Student: What is the target, and where does the antibody sit?

Tutor: It is a Flavobacterium RelE/ParE family toxin from a type II toxin-antitoxin system. The site spans helices, strands and loops, mixing charged and hydrophobic side chains.

Student: The target sequence is: MRKLEFSERSLKEIRNTVDYLKVKWSERISDNFLKELKRNIDLIQINPELFPISEFEGLRKCVVSKQTSVFFIIKNNIVYIVSVFDTRQNPNKIKELKL

The starting antibody Fv is: VH: EVQLVESGGGLVQPGGSLRLSCAASGFTFSSYFMNWVRQAPGKGLEWVGEIESKSYSYTTHYAESVKGRFTISRDDSKNSLYLQMNSLKTEDTAVYYCARLSSGFPFTENDNDRKSPWGQGTTVTVSS VL: DIVMTQTPLSLSVTPGQPASISCKSSQSVKLEFIFTGLNWVLQKPGQSPQRLIYEVSNRDSGVPDRFSGSGSGTDFTLKISRVEAEDVGVYYCMQDLSLPTFGQGTKLEIK

Folding the sequences together gives this model.
């Protein structure tokens, strides 16, 4: 199982998504977002190479749900979470995703 | 190598204004949130505010004690952070630091990007 | 705002002896499994603050391994296994889960 690290970007995205879902929807929906996120990040930590390379240079993509995707990279036995994108909080397309 | 250098401090009367600057070097300034922290004489550290990176539309946040009086801005082309202080009070007397306080872990083996740099500070004295 | 409370506010330690500083937060500073926003910052006499520890227990580059952090949720501890003269200064815990807040500081002196 690889070590897990989160970028500053991904931490802000997760926090903003949680806050948005609580305010605009419900605490239950926010809790479900976190539950599904954890389940998929656990899968990434166990076998990150099973997830395909995305259109963004060097980043692998894990599709969590219709609304949520995780973008990450593997380096030196570390799974580094670059972004957690959720279309409910960010309805626009990802315009810039870099390491 | 990583440096933050504040300037613009000085003596000002209550109700006055002052603009602080912070010059950054040795890291990719535009990628990071930036913060102002102050320390009144003989007191502890107090967060003043932050400005987010371009990816977050340069959104700003402020401590309640300065909200409405202080404005944080940045110029990524000049690697510079600014604090505009208006309607100054004697309670604003402090050493002001610019700092990179961001949580999270930078993706890079570059040790400079893993640091949490603070400037040397610039002194603001608000006195009649 | 999340209030950070440090104890003790002052410590006087014989060189070579251990030191321990407690920090309690008014709310959890943990974002589930993702991170815990608890940091330790040292301000040596006449110097700017410098971060020692981030995310509870991770030492910044160049920080000696005699410094260690531990804790969970709302209760955190910074330990120095053997205090040296260069360790004097004021230690702050700081949370960055939300808008940053600092503890009152703990002044460490050598006996």

Tutor: HC and LC mark its heavy and light chains, each numbered sequentially. Every structure and outcome here reflects a computational prediction, not a laboratory measurement. Each design is compared with the parent sequence, the best so far.

Student: How would you characterise HC Tyr32 to His?

Tutor: Predicted binding improves, and this becomes the parent sequence. Both rings, in CDR-H1, only graze target Glu8. Elsewhere, LC Leu31 gains contact with target Arg15, so the benefit may be indirect.

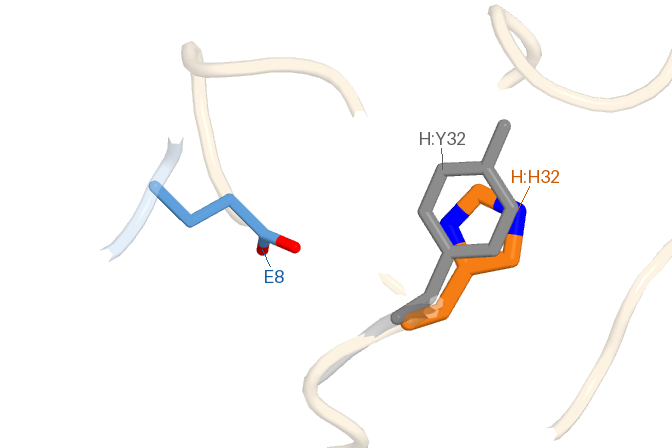
HC Tyr32 to His beside target Glu8, with the old side chain gray, the new one orange and the target blue. Each close-up shows one of several predicted models, with close polar atoms joined by dashes; some don't hold up in repeat predictions, and the text doesn't count them.

Student: Is LC Phe35 to Trp an improvement?

Tutor: No, predicted binding is on par, so Phe stays. Either CDR-L1 ring rests against target Leu11, and the larger one apparently adds nothing useful.

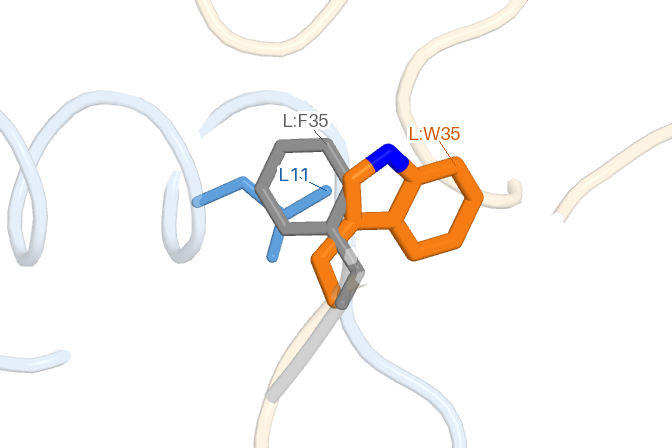
LC Phe35 to Trp beside target Leu11.

Student: Would HC Gly104 to Tyr disrupt binding?

Tutor: Yes, modelled binding is weaker. This CDR-H3 glycine lightly brushes target Phe6, Ser7, Glu8 and Leu11. Tyr presses against Glu8 and Leu11, but HC Ser102 loses its hydrogen bond and packing with target Glu8, and HC Glu50 its salt bridge to target Lys12. The ring probably needs more room than is available.

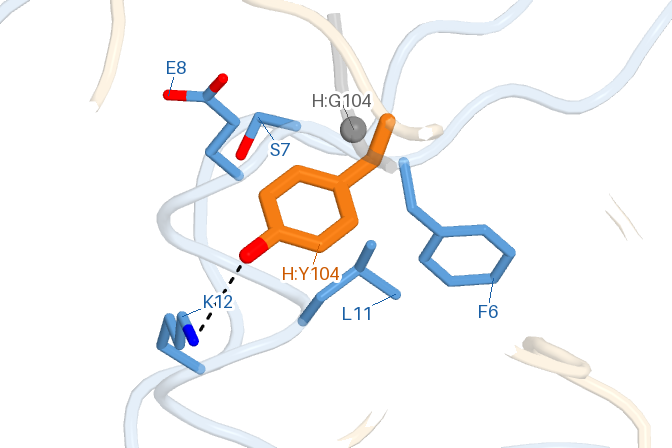
HC Gly104 to Tyr with target Phe6, Ser7, Glu8, Leu11 and Lys12.

Student: Is binding lost with LC Glu32 to Leu?

Tutor: Yes, predicted binding declines. Both side chains reach from CDR-L1 to target Leu34, while HC Phe33 loses a backbone hydrogen bond to target Glu8. Pairing leucines sounds attractive, but the local contact shows no gain and does not explain the decline.

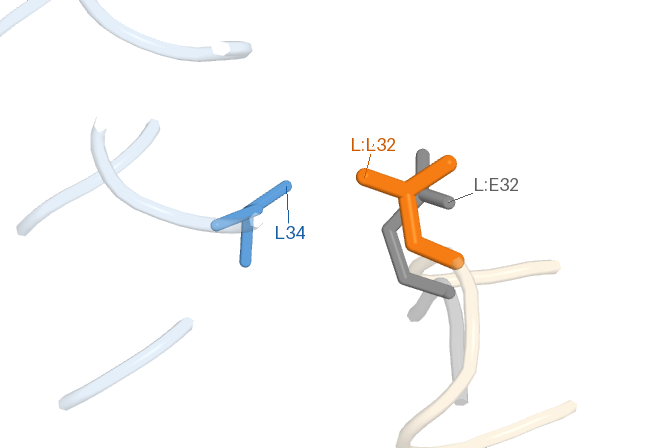
LC Glu32 to Leu beside target Leu34.

Student: Could HC Arg100 to Asn boost affinity?

Tutor: No, it is expected to stay level. Both residues, at the base of CDR-H3, only skim target Glu8, so the positive charge seems dispensable. HC Ser55 gains contact with target Arg9, but the parent sequence stands.

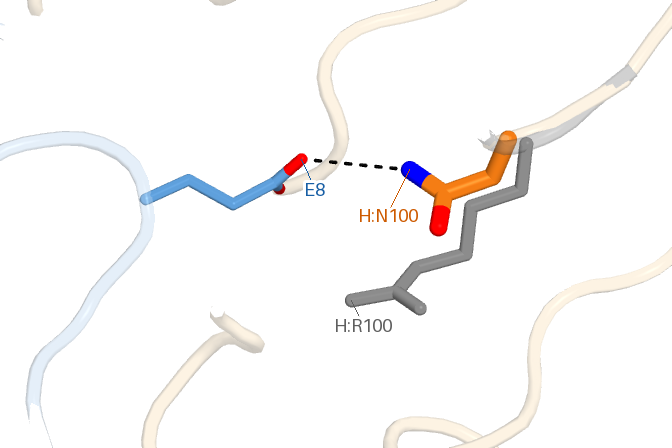
HC Arg100 to Asn near target Glu8.

Student: What is the outcome of LC Ile34 to Leu?

Tutor: Predicted binding is impaired. Both isomers, in CDR-L1, lie against target Phe6 and Ile14, but LC Leu31 loses contact with target Arg15, and LC Phe33 with target Ile41. Moving the side chain's branch point may alter how the loop fits.

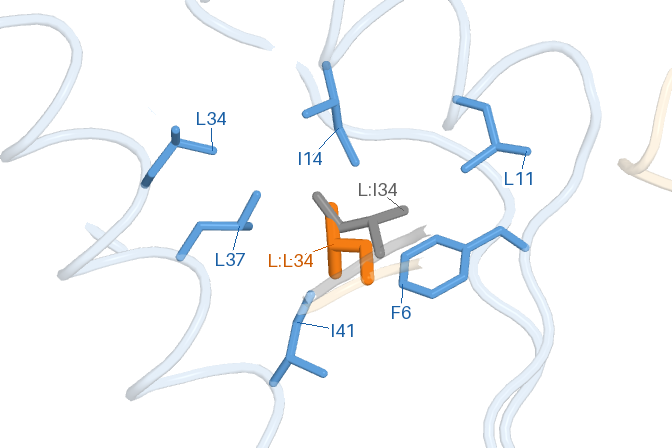
LC Ile34 to Leu among target Phe6, Leu11, Ile14, Leu34, Leu37 and Ile41.

Student: Does HC Arg100 to Pro improve on the parent sequence?

Tutor: No, it is predicted to be on par, and Arg stays. Pro has no consistent target contact, but Arg's touch on target Glu8 is faint, so there is probably little to lose.

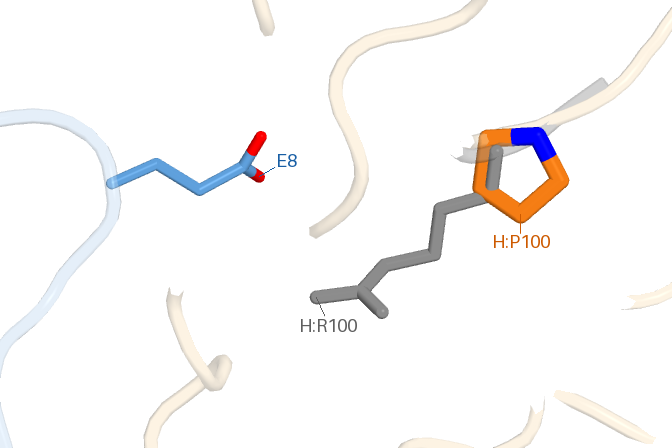
HC Arg100 to Pro near target Glu8.

Student: Would HC Arg100 to Tyr disrupt binding?

Tutor: No, modelled binding looks undisturbed. Tyr turns that faint touch into packing and a hydrogen bond with target Glu8, while the backbone hydrogen bond between HC Phe105 and target Phe6 disappears. Gain and loss may cancel, and the substitution is not kept.

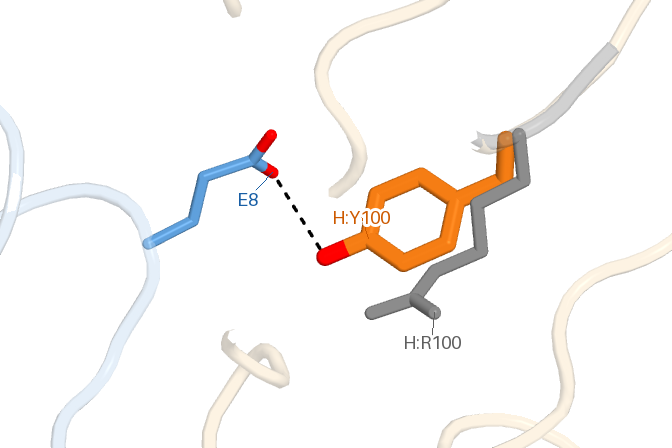
HC Arg100 to Tyr near target Glu8.

Student: Is binding lost with LC Leu31 to Glu?

Tutor: Yes, predicted binding falls sharply. This CDR-L1 leucine lies against target Ile14 and Arg15. With Glu, the antibody cannot be placed reliably, so its contacts are unknown. Burying a charge beside Ile14 plausibly costs more than any attraction to Arg15 repays.

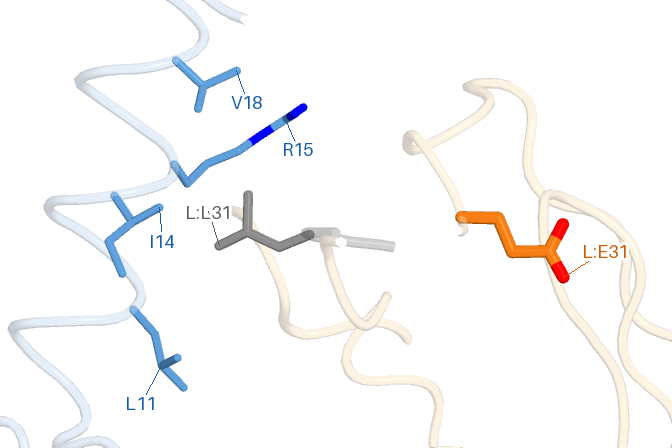
LC Leu31 to Glu, overlaid on the parent's pose, with target Leu11, Ile14, Arg15 and Val18.

Student: Could HC Phe105 to Lys strengthen binding?

Tutor: No, computed binding stays level, so Phe remains. Either CDR-H3 residue uses its backbone to hydrogen-bond with target Tyr80 and the backbone of target Phe6, which may explain the tolerance. Lys adds contact with target Glu5, while LC Leu31 loses contact with target Arg15.

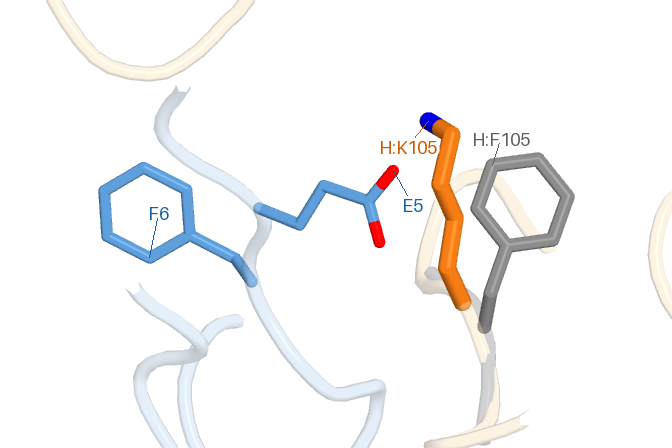
HC Phe105 to Lys with target Glu5 and Phe6.

Student: How does HC Ser103 to Glu fare?

Tutor: Predicted binding is impaired. Neither residue at this CDR-H3 position contacts the target consistently, yet HC Phe33 loses its packing and backbone hydrogen bond with target Glu8. The added size or charge may act indirectly, through the loops.

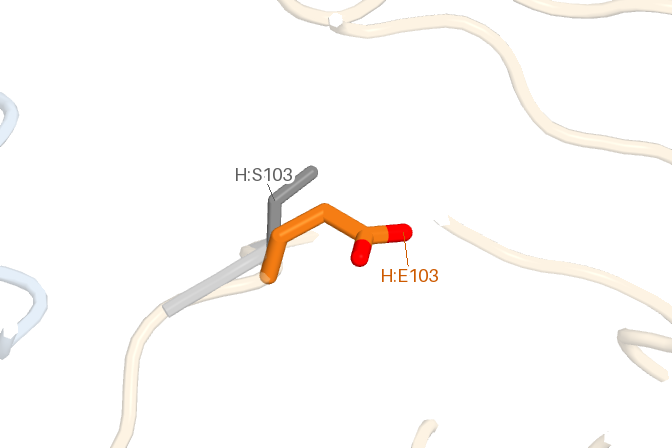
HC Ser103 to Glu, with no target residue near enough to draw.

Student: Is LC Glu32 to Ser an improvement?

Tutor: Yes, a predicted improvement, and it joins HC His32 in the parent sequence. Ser touches target Leu34 just as Glu does, so contacts alone do not explain it. Since Leu fares worse, this position may prefer something small and polar.

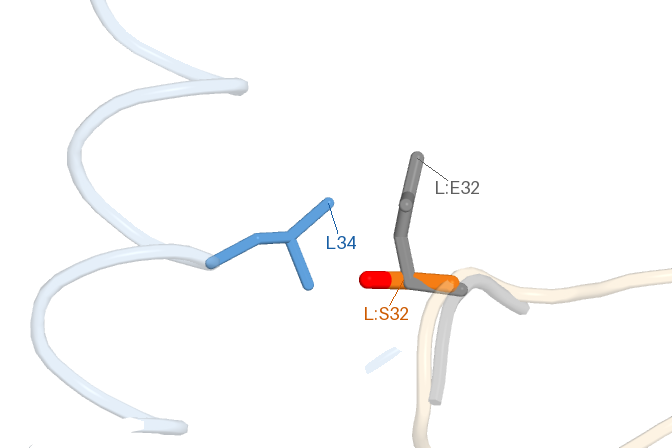
LC Glu32 to Ser beside target Leu34.

Student: Would HC Tyr56 to Leu disrupt binding?

Tutor: No, it enhances predicted binding and is carried forward. In CDR-H2, Tyr covers target Arg9, Lys12 and Glu13. Leu keeps Arg9 and Lys12, and HC Glu52 gains contact with that lysine. The smaller side chain may suit their hydrocarbon stems while letting its neighbour approach.

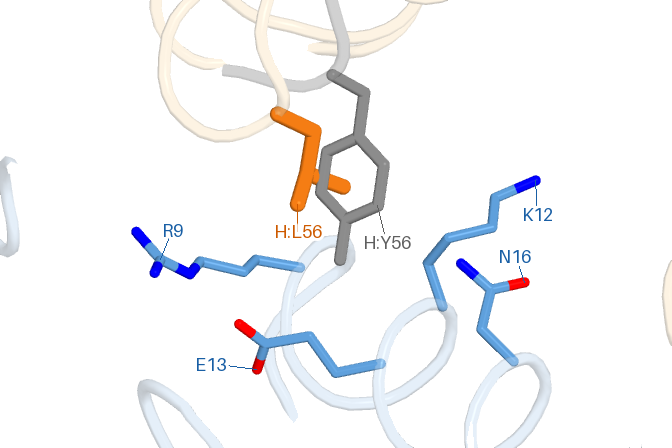
HC Tyr56 to Leu with target Arg9, Lys12, Glu13 and Asn16.

Student: Is binding lost with LC Ile34 to Tyr?

Tutor: Yes, modelled binding declines. On the target, Tyr keeps Phe6, trades Ile14 for Leu4 and Ile41, and hydrogen-bonds to Asp42. However, LC Ser32 loses target Leu34, and LC Phe33 loses target Leu37 and Ile41. The ring seems to gain contacts at its neighbours' expense.

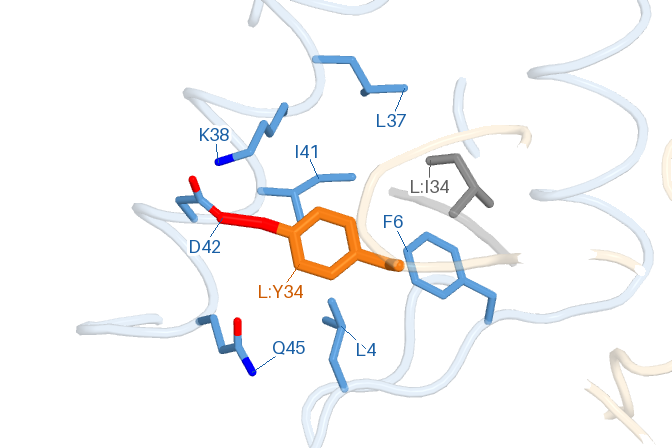
LC Ile34 to Tyr among target residues including Leu4, Phe6, Leu37, Ile41 and Asp42.

Student: Could LC Ile34 to Leu boost affinity in the current parent sequence?

Tutor: No, it is again expected to reduce it. Leu retains Ile's contacts with target Phe6 and Ile14, and HC Ser55 even gains a backbone hydrogen bond to target Arg9. The earlier losses do not recur, so the contacts leave this decline unexplained.

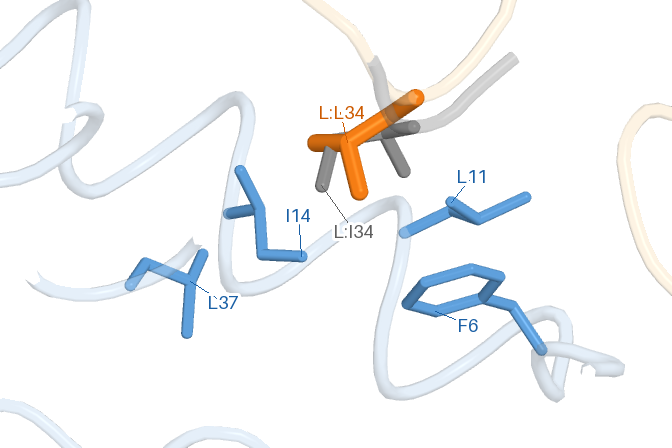
LC Ile34 to Leu with target Phe6, Leu11, Ile14 and Leu37.

Student: Which design is best overall?

Tutor: The one combining HC Tyr32 to His, LC Glu32 to Ser and HC Tyr56 to Leu. Its predicted binding is far better than the start's, and its interface is modelled with confidence.

Its sequence is: VH: EVQLVESGGGLVQPGGSLRLSCAASGFTFSSHFMNWVRQAPGKGLEWVGEIESKSLSYTTHYAESVKGRFTISRDDSKNSLYLQMNSLKTEDTAVYYCARLSSGFPFTENDNDRKSPWGQGTTVTVSS VL: DIVMTQTPLSLSVTPGQPASISCKSSQSVKLSFIFTGLNWVLQKPGQSPQRLIYEVSNRDSGVPDRFSGSGSGTDFTLKISRVEAEDVGVYYCMQDLSLPTFGQGTKLEIK

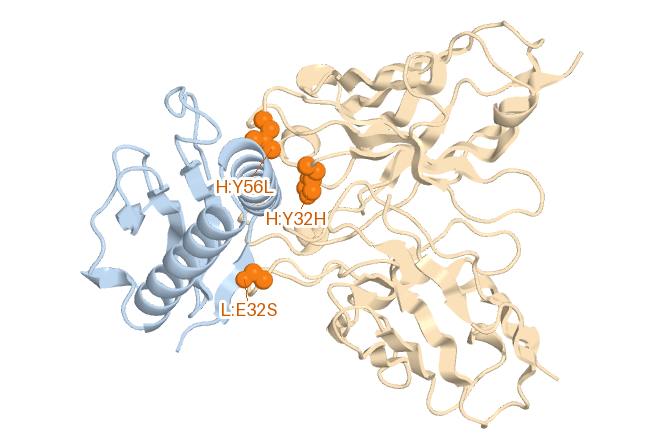
The whole final complex, with the target pale blue, the antibody pale orange and the substituted side chains as orange spheres.

Student: What does this target want from a binder?

Tutor: The predictions favor a hydrophobic CDR-L1 against the target's helices. LC Leu31 meets target Ile14 and Arg15, LC Phe33 covers target Leu37, Lys38 and Ile41, and LC Ile34 fits target Phe6 and Ile14. Either Phe or Trp at LC 35 serves against target Leu11, while LC 32 does best with a small serine.

Around the charged patch, HC Glu50 and Glu52 form salt bridges with target Lys12, HC Phe33 and Ser102 hold target Glu8, and HC Leu56 lies against target Arg9 and Lys12. His is preferred to Tyr at HC 32. Along the strands, HC Phe105 pairs its backbone with target Phe6, HC Phe107 covers target Ile73, Lys75 and Tyr80, and HC Glu109 and Arg114 form salt bridges with target Lys75 and Glu5, respectively. Many of these positions are never varied, so their importance is inferred from contacts.

HC 105 tolerates Lys, and HC 100 accepts varied side chains, although Arg100 forms a salt bridge with target Glu8 in the final model. The predictions disfavor Glu at LC 31 above all, along with Leu at LC 32, Leu or Tyr at LC 34, Glu at HC 103 and a bulky ring at HC 104.